How can one small protein cover a surface that is greasy in some places and charged in others? The target, a four-helix bundle protein from the Bacteroidota/Chlorobiota group, presents hydrophobic patches among arginines, lysines and a few acidic residues. The starting binder is a 65-residue minibinder that meets it with two helices and their adjoining loops.

Target sequence: MAISKSSNLEQRLIEFCVLLAELIPELPQTRIGNYIADHLVRSGFSPSFNYAEAQDAESRHDFIHKLKVVLKELRESLVALKITYRLHLVKSEVKVVAAIKETNELVSIFVASVRTARSHSGPKSDS

Starting binder sequence: QSDDDESPEEFRRFFIEQIEAASERFIEARENGLPLASVVPPGGDEEDELYLEDLRLTEELLASL

Structure prediction before any mutation:
């Protein structure tokens, strides 16, 4: 029995939080920098919390709702990171690019997951 | 059985397994240079298509760096 890093999405979301926690202190203490930092703290950490809660969902609707919250927060993080990159708000531009890459992958995973959860209504293709 | 509500534990386990498998597929697509949007299942509403367009545009940005 072996646990692959790629098979533990909750761990991956936690690592995403760590990556953002390394970037956020680099944001300048300006109106724009503080605005981005405040939103990234929420939007970047919320996905891990909501995915963990989805694992305890009591209904399919609640499960899908939690995944949609994850997706929304990831998209908000992506926009904030793109702005950070475009405005050169941090020195660690390699880390910002890495964060954009990771956010985009997480978005794709959760779009696919929401589609699968919505399409699984109980006809013939499931088991 | 198939006519009743899904057991909460069963649907959670099934979908978590599907999400983990999807994560593996997207990692593989990235390693093979495939667009991430190309591995998202077809079908979905208008809101989903906005996410897919965002994925494509972001990949274009990353490729330009």
């Amino acid at each position: 029995m072996a646990i692959s890093k790629s098979s533990n999405l909750e761990q991956r979301l936690i690592e995403f939080c760590v990556l953002l926690a390394e970037l956020i202190p680099e944001l300048p203490q300006t109106r724009i920098g503080n605005y981005i930092a405040d939103h990234l703290v929420r939007s970047g950490f919320s996905p891990s919390f909501n995915y963990a809660e989805a694992q305890d969902a009591e209904s399919r609707h609640d499960f899908i709702h939690k995944l949609k919250v994850v997706l929304k927060e990831l998209r908000e993080s992506l926009v904030a990171l793109k702005i950070t990159y475009r405005l050169h708000l941090v020195k660690s531009e390699v880390k910002v690019v890495a964060a954009i890459k990771e956010t985009n992958e997480l978005v794709s995973i959760f779009v696919a997951s929401v589609r699968t959860a919505r399409s699984h209504s109980g006809p013939k293709s499931d088991s | 059985q198939s006519d009743d509500d899904e057991s909460p534990e069963e649907f959670r386990r099934f979908f978590i397994e599907q999400i983990e498998a999807a994560s593996e597929r997207f990692i593989e697509a990235r390693e093979n240079g495939l667009p991430l949007a190309s591995v998202v299942p077809p079908g979905g509403d208008e809101e989903d298509e906005l996410y897919l367009e965002d994925l494509r545009l972001t990949e274009e940005l990353l490729a330009s760096l």

All structures here are modelled, and the effects on binding are computed from them, not measured. Every edit is on the binder, and each mutant is compared with the template, the best design so far.

What happens on changing leucine 50 to aspartate and glutamate 59 to methionine, both in helix 2? The mutant is predicted to bind more weakly and is dropped. Leu50 grazes target Arg75, whereas Asp50 has no lasting partner, and position 59 only brushes target Asn104 either way. Such faint contacts do not explain the loss.

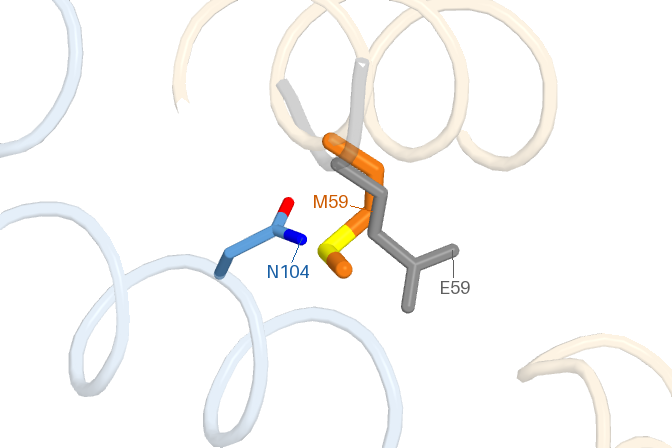
Glutamate 59 to methionine beside target Asn104, with the old side chain gray, the new one orange and the target's residues blue. Throughout, dashed lines are the polar contacts of just the one model drawn; the description keeps to bonds found in a majority of the models.

How does glutamate 20 to arginine fare with tyrosine 51 to tryptophan? The calculation is about even, so the template stays. In helix 1, Arg20 gives up the glutamate's hydrogen bonds to the backbone of target Asn8 and Leu9. In helix 2, Trp51 keeps target Leu71, Arg75 and Val111 and adds Val107. The larger ring may offset the lost bonds, or both edits may matter little.

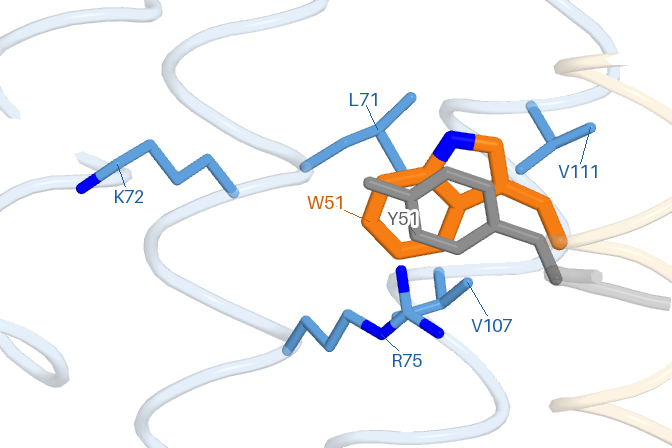
Tyrosine 51 to tryptophan among target Leu71, Arg75, Val107 and Val111.

What about leucine 36 to methionine, in the connecting loop? Predicted binding hardly moves, and leucine stays. Both side chains lie against target Glu105; methionine loses target Ser108, apparently at little cost.

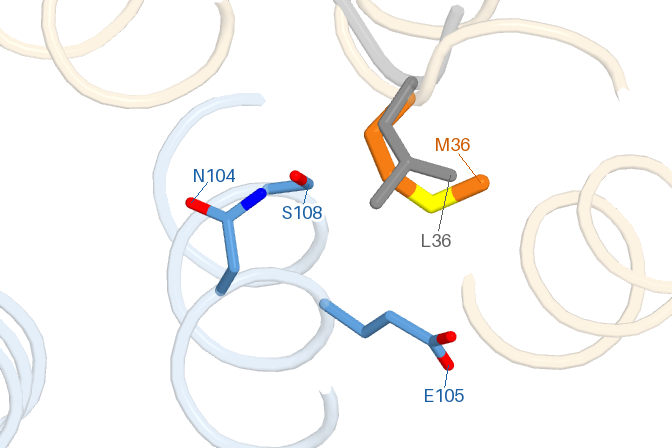
Leucine 36 to methionine near target Asn104, Glu105 and Ser108.

What follows from isoleucine 27 to arginine, in helix 1? This edit is predicted to stabilize the complex and enters the template. Ile27 skims target Arg12, while Arg27 skims target Glu105, and binder Phe14 loses its contact with target His120. Attraction between opposite charges may help, but the contact is too slight to settle the cause.

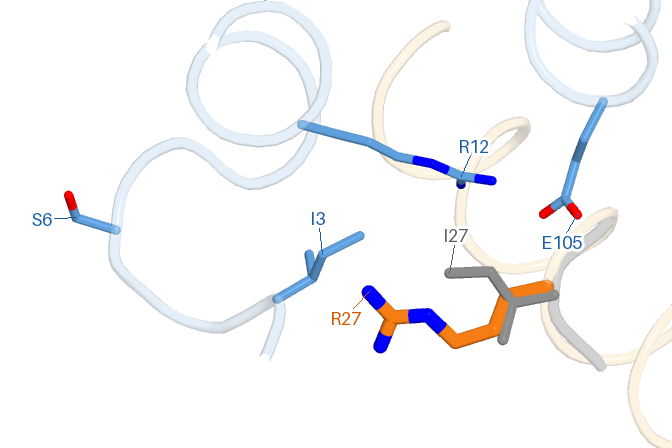
Isoleucine 27 to arginine with target Arg12 and Glu105.

And phenylalanine 14 to arginine, on the same helix? The calculation favors it, and it is carried forward. The ring rests on target Pro123, whereas arginine hydrogen-bonds to target His120. A long polar donor plausibly suits this edge of the site, even though binder Phe15 lets go of target Thr116.

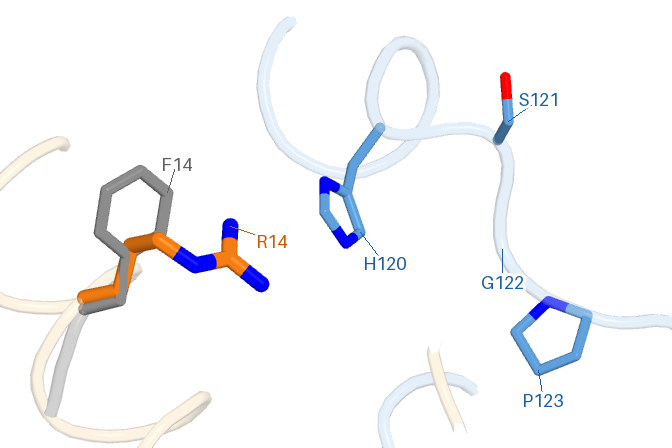
Phenylalanine 14 to arginine beside target His120 and Pro123.

What comes of combining arginine 14 to asparagine, leucine 55 to tyrosine and leucine 62 to phenylalanine? The mutant is predicted to bind far more weakly and is discarded. The shorter Asn14 loses the hydrogen bond to target His120. In helix 2, Tyr55 loses target Val107 but gains a backbone hydrogen bond to Asn104, while Phe62 keeps target Ile100 and trades Lys101 for Lys82, Tyr85 and Val97. Binder Arg12 also loses its hold on target Gln55. Two bulky rings may shift the binder, though no single edit can be blamed.

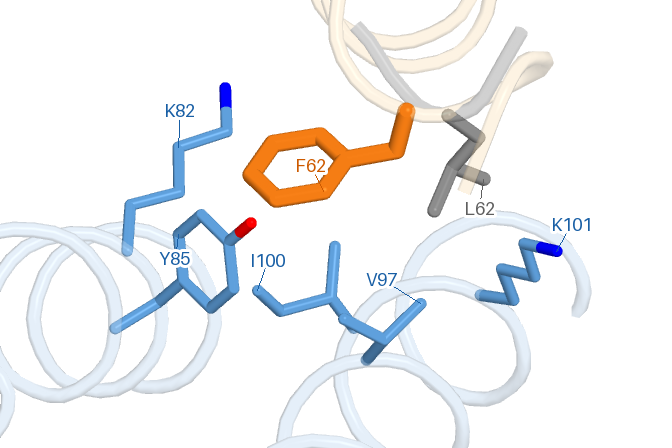
Leucine 62 to phenylalanine among target Lys82, Tyr85, Val97, Ile100 and Lys101.

How about aspartate 48 to glutamate with leucine 55 to arginine, both in helix 2? The pair is predicted to destabilize the complex greatly, and the template stands. Glu48 keeps the salt bridge to target Arg115 and adds one to Arg118. Arg55 hydrogen-bonds to target Ser108 but abandons Val107, and binder Glu47 loses its bridge to target Lys68. Partly burying a charge where leucine sat may cost more than the new bonds return.

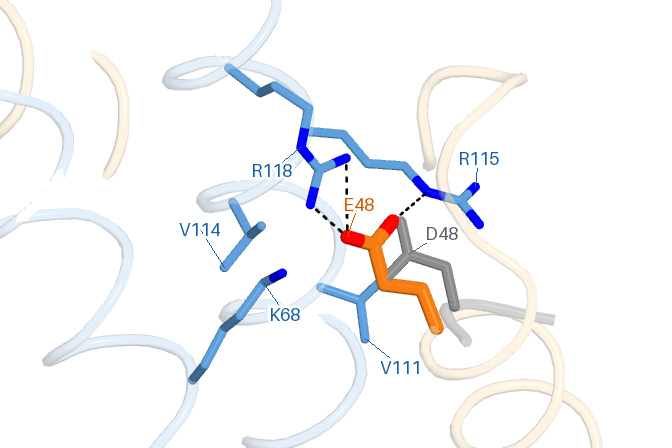
Aspartate 48 to glutamate with target Lys68, Arg115 and Arg118.

What if aspartate 48 to glutamate comes instead with glutamate 47 to aspartate and leucine 55 to valine? Tighter binding is predicted, and all three edits join the template. Glu48 again bridges target Arg115 and Arg118, while Asp47 no longer reaches target Lys68. Val55 stays against target Asn104 and Val107, its backbone hydrogen-bonding to the former. Since both mutants share Glu48, the preceding loss probably stems from Arg55, although the present gain cannot be assigned to one edit.

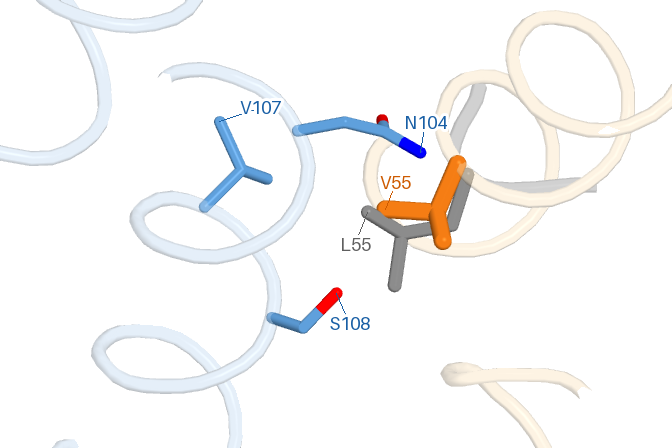
Leucine 55 to valine beside target Asn104, Val107 and Ser108.

What is the effect of arginine 14 to lysine, isoleucine 16 to threonine and proline 42 to tyrosine? The calculation disfavors the set, which is left behind. Arg14, by now close to the like charge of target Arg60, gives way to a lysine without steady contacts, and loop position 42 still only grazes target Arg115. Ile16 nestles against target Tyr51, Gln55 and Phe63, whereas Thr16 merely hydrogen-bonds to Gln55. Binder Ile19 also loses target Leu67, so poorer hydrophobic packing along helix 1 is a likely cause.

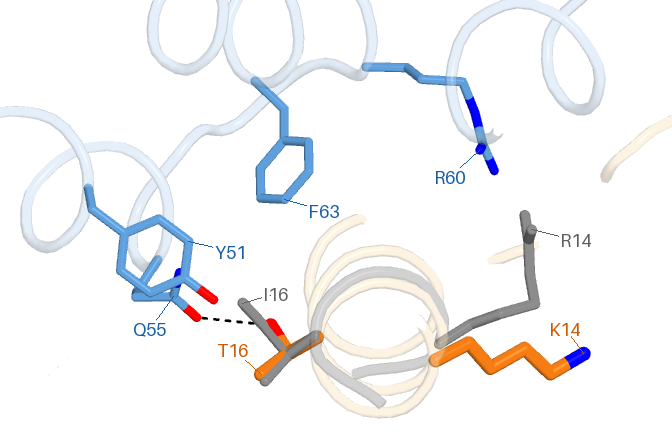
Isoleucine 16 to threonine and arginine 14 to lysine, with target Tyr51, Gln55, Arg60 and Phe63.

Where do aspartate 45 to threonine and leucine 52 to isoleucine lead? Together they are predicted to stabilize the complex, and both are kept. In the loop, Thr45 settles against target Arg118, which aspartate scarcely reaches. In helix 2, either residue 52 touches target Val111. Binder Glu48 now meets that valine too, and binder Ser23 regains target Ile109, suggesting a closer overall fit.

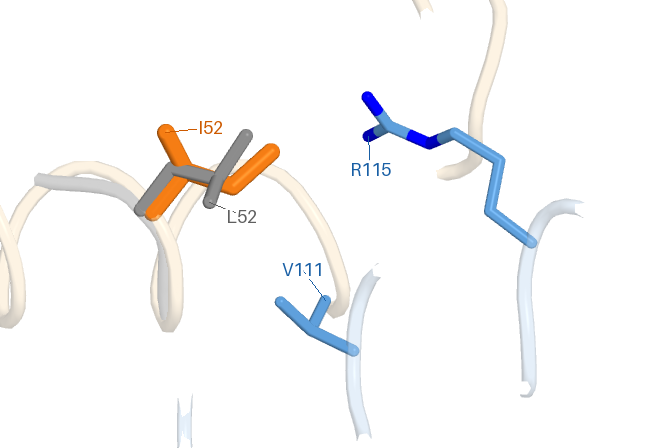
Leucine 52 to isoleucine near target Val111 and Arg115.

How does the loop respond to valine 40 to methionine? Predicted binding is much the same, so valine remains. Methionine keeps target Val111 and Ala112 and extends to Ser108, but valine seems to cover enough of this patch already.

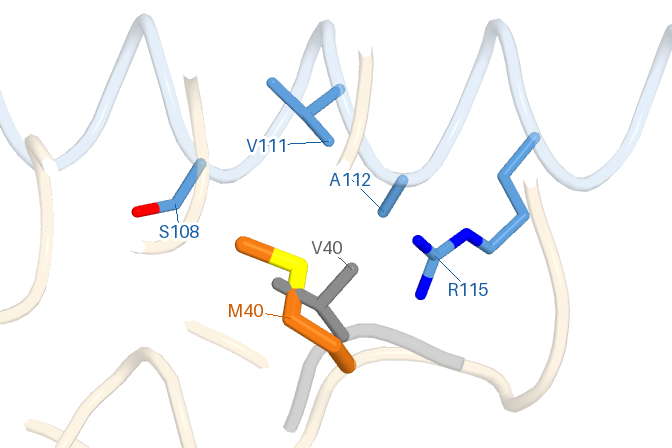
Valine 40 to methionine with target Ser108, Val111 and Ala112.

What of glutamate 6 to leucine with phenylalanine 11 to methionine? The calculation has no clear preference, and neither is adopted. In the opening loop, Glu6 and Asp4 both lose their salt bridges to target Arg60. In helix 1, Met11 keeps target Ser59 and Arg60 and swaps Glu58 for Ala57. Salt bridges from a flexible tail may be worth little when water competes for the charges.

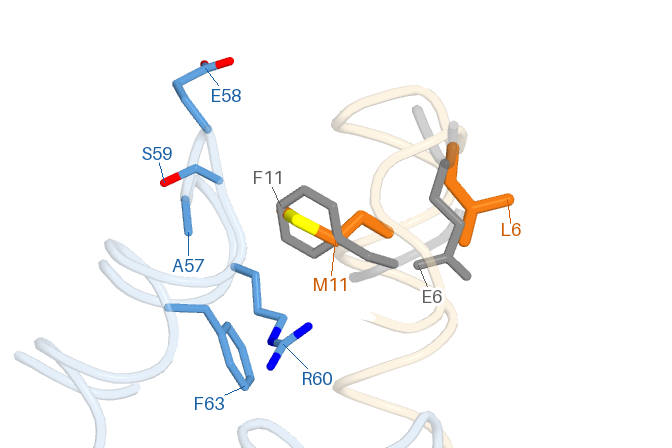
Phenylalanine 11 to methionine and glutamate 6 to leucine, with target Ala57, Glu58, Ser59 and Arg60.

What results from arginine 12 to glutamine plus isoleucine 19 to serine, both in helix 1? The complex is predicted to be about as stable, and the template is unchanged. Gln12 loses the hydrogen bonds to the backbone of target Gln55 and Ala57, lying instead against Gln55 and Phe63. Ser19 exchanges packing with target Tyr51, Phe63 and Leu67 for a backbone hydrogen bond to Ser113. Binder Phe11 moves onto target Ile64 and Ala117, perhaps compensating.

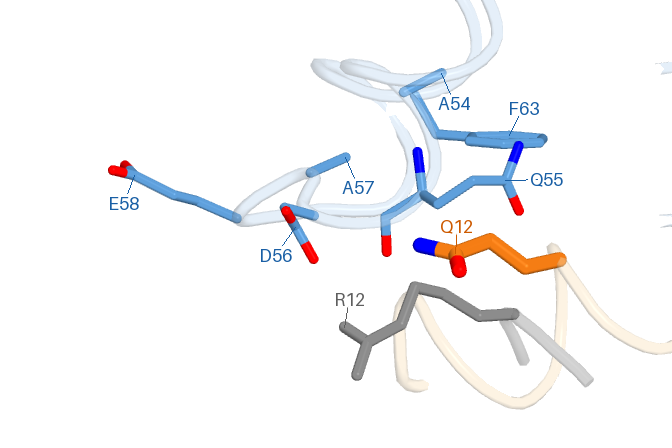
Arginine 12 to glutamine near target Gln55, Asp56, Ala57 and Phe63.

What does threonine 58 to leucine do in helix 2? It is strongly disfavored by the calculation, so threonine stays. Thr58 touches target Lys82 and Asn104 and hydrogen-bonds to the lysine. Leucine keeps target Asn104 and finds Leu78 and Ile100, but has no hydroxyl to offer Lys82. The new hydrophobic contacts apparently cannot replace a small polar partner for that charge.

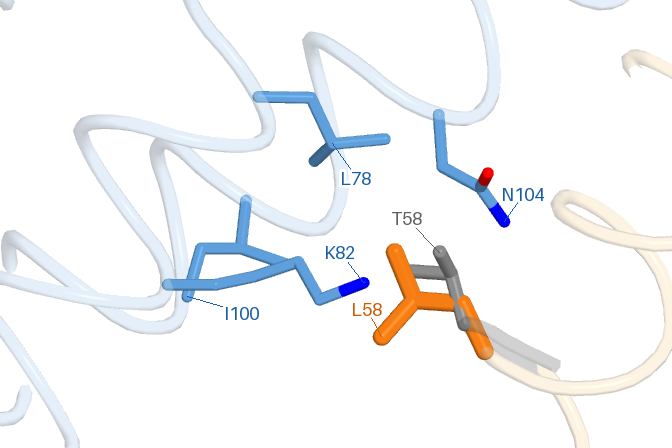
Threonine 58 to leucine among target Leu78, Lys82, Ile100 and Asn104.

How does isoleucine 19 to serine behave alone? It leaves predicted binding roughly level and is not kept. Again the packing with target Tyr51, Phe63 and Leu67 goes, the backbone bond to Ser113 appears, and binder Phe11 shifts to target Ile64 and Ala117. That rearrangement therefore needs no edit at position 12, and it may be what cushions the loss.

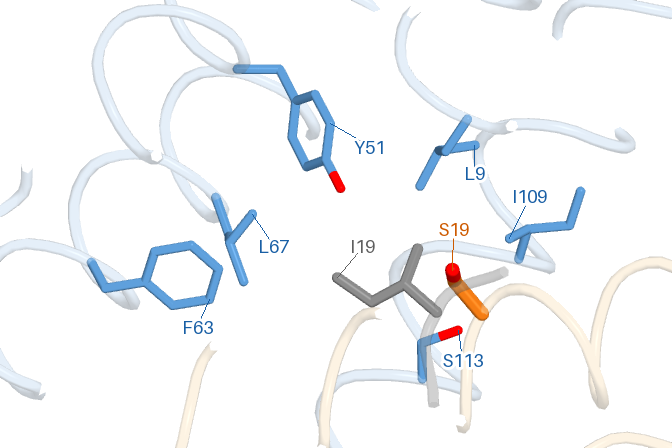
Isoleucine 19 to serine with target Tyr51, Phe63, Leu67 and Ser113.

What happens with aspartate 3 to glutamate, phenylalanine 11 to tryptophan and glutamate 49 to arginine? The calculation gives a near tie, and the template holds. Position 3 loses its backbone hydrogen bond to target Arg60, and position 49 its salt bridge to target Arg115. Trp11 leaves target Glu58 but adds Ala57 and Phe63, so aromatic packing may balance the polar losses.

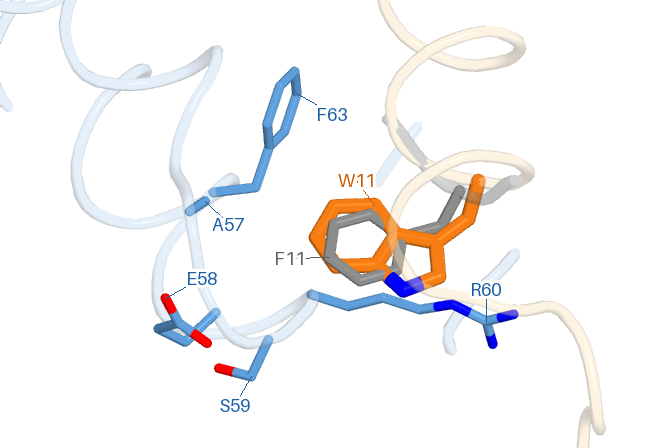
Phenylalanine 11 to tryptophan beside target Ala57, Ser59, Arg60 and Phe63.

And leucine 62 to aspartate, near the end of helix 2? Weaker binding is predicted, and leucine is retained. Leu62 lies against target Ile100 and Lys101; aspartate forms a salt bridge with the lysine but leaves the isoleucine. Nonpolar cover seems more valuable here than a charge pair.

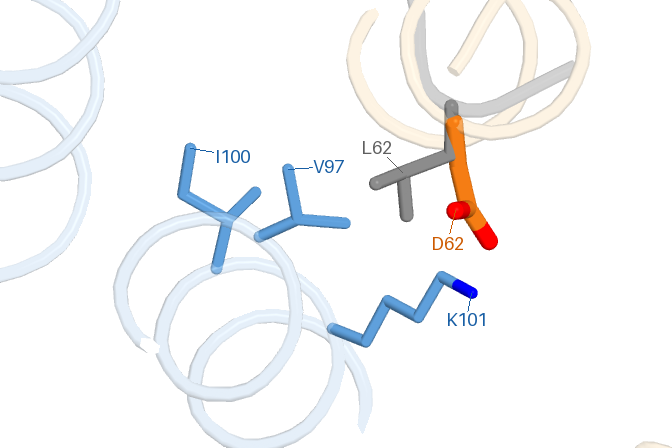
Leucine 62 to aspartate near target Val97, Ile100 and Lys101.

How does leucine 57 to glutamate compare, on the same helix? The edit is essentially neutral in the calculation and is set aside. Neither side chain makes lasting contact with the target, which probably explains why a charge is tolerated.

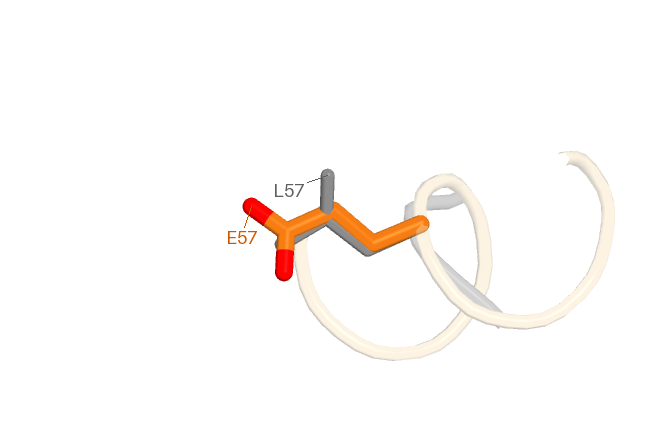
Leucine 57 to glutamate, with no target residue near enough to draw.

What do phenylalanine 11 to threonine, glutamate 49 to aspartate and tyrosine 51 to aspartate do together? They are predicted to destabilize the complex and are rejected. Thr11 loses the ring's contacts with target Glu58, Ser59 and Arg60, while Asp49 preserves the bridge to target Arg115. Asp51 gains a salt bridge to target Arg75 but loses Leu71. Removing two aromatic rings is the likely cost, though their shares cannot be separated.

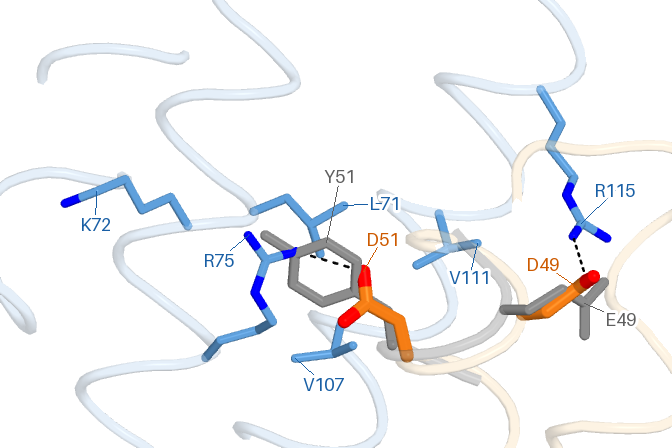
Tyrosine 51 to aspartate and glutamate 49 to aspartate, with target Leu71, Arg75, Val111 and Arg115.

The best design overall carries the new residues Arg14, Arg27, Thr45, Asp47, Glu48, Ile52 and Val55, and is predicted to bind far more tightly than the starting binder, with a confidently modelled interface.

Its sequence: QSDDDESPEEFRRRFIEQIEAASERFREARENGLPLASVVPPGGTEDEELYIEDVRLTEELLASL

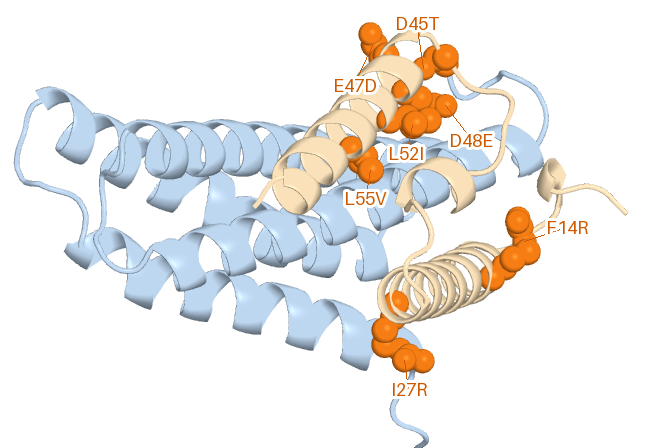
The whole final complex, with the target pale blue, the binder pale orange and the side chains that differ from the start as orange spheres.

What, then, does this target want? Along binder helix 2, the predictions favor a compact hydrophobic residue at 55 against target Val107, threonine at 58 for target Lys82, and leucine at 62 over target Ile100. They also appear to favor an aromatic ring at 51 on target Leu71, and a glutamate at 48 that spans target Arg115 and Arg118, supported by binder Thr45 and Ile52. Along helix 1, they favor arginines at 14 and 27 and, less certainly, isoleucine at 16 against target Tyr51 and Phe63 and a sizable nonpolar residue at 11. Binder positions 19, 36, 40 and 57 tolerate the edits tried. The clearest things to avoid are leucine at 58 and aspartate at 62; combined edits also cast doubt on bulk or charge at 55 and on small polar residues at 11, 16 and 51. In these predictions, a new salt bridge or hydrogen bond is no assurance of a gain when it displaces hydrophobic packing.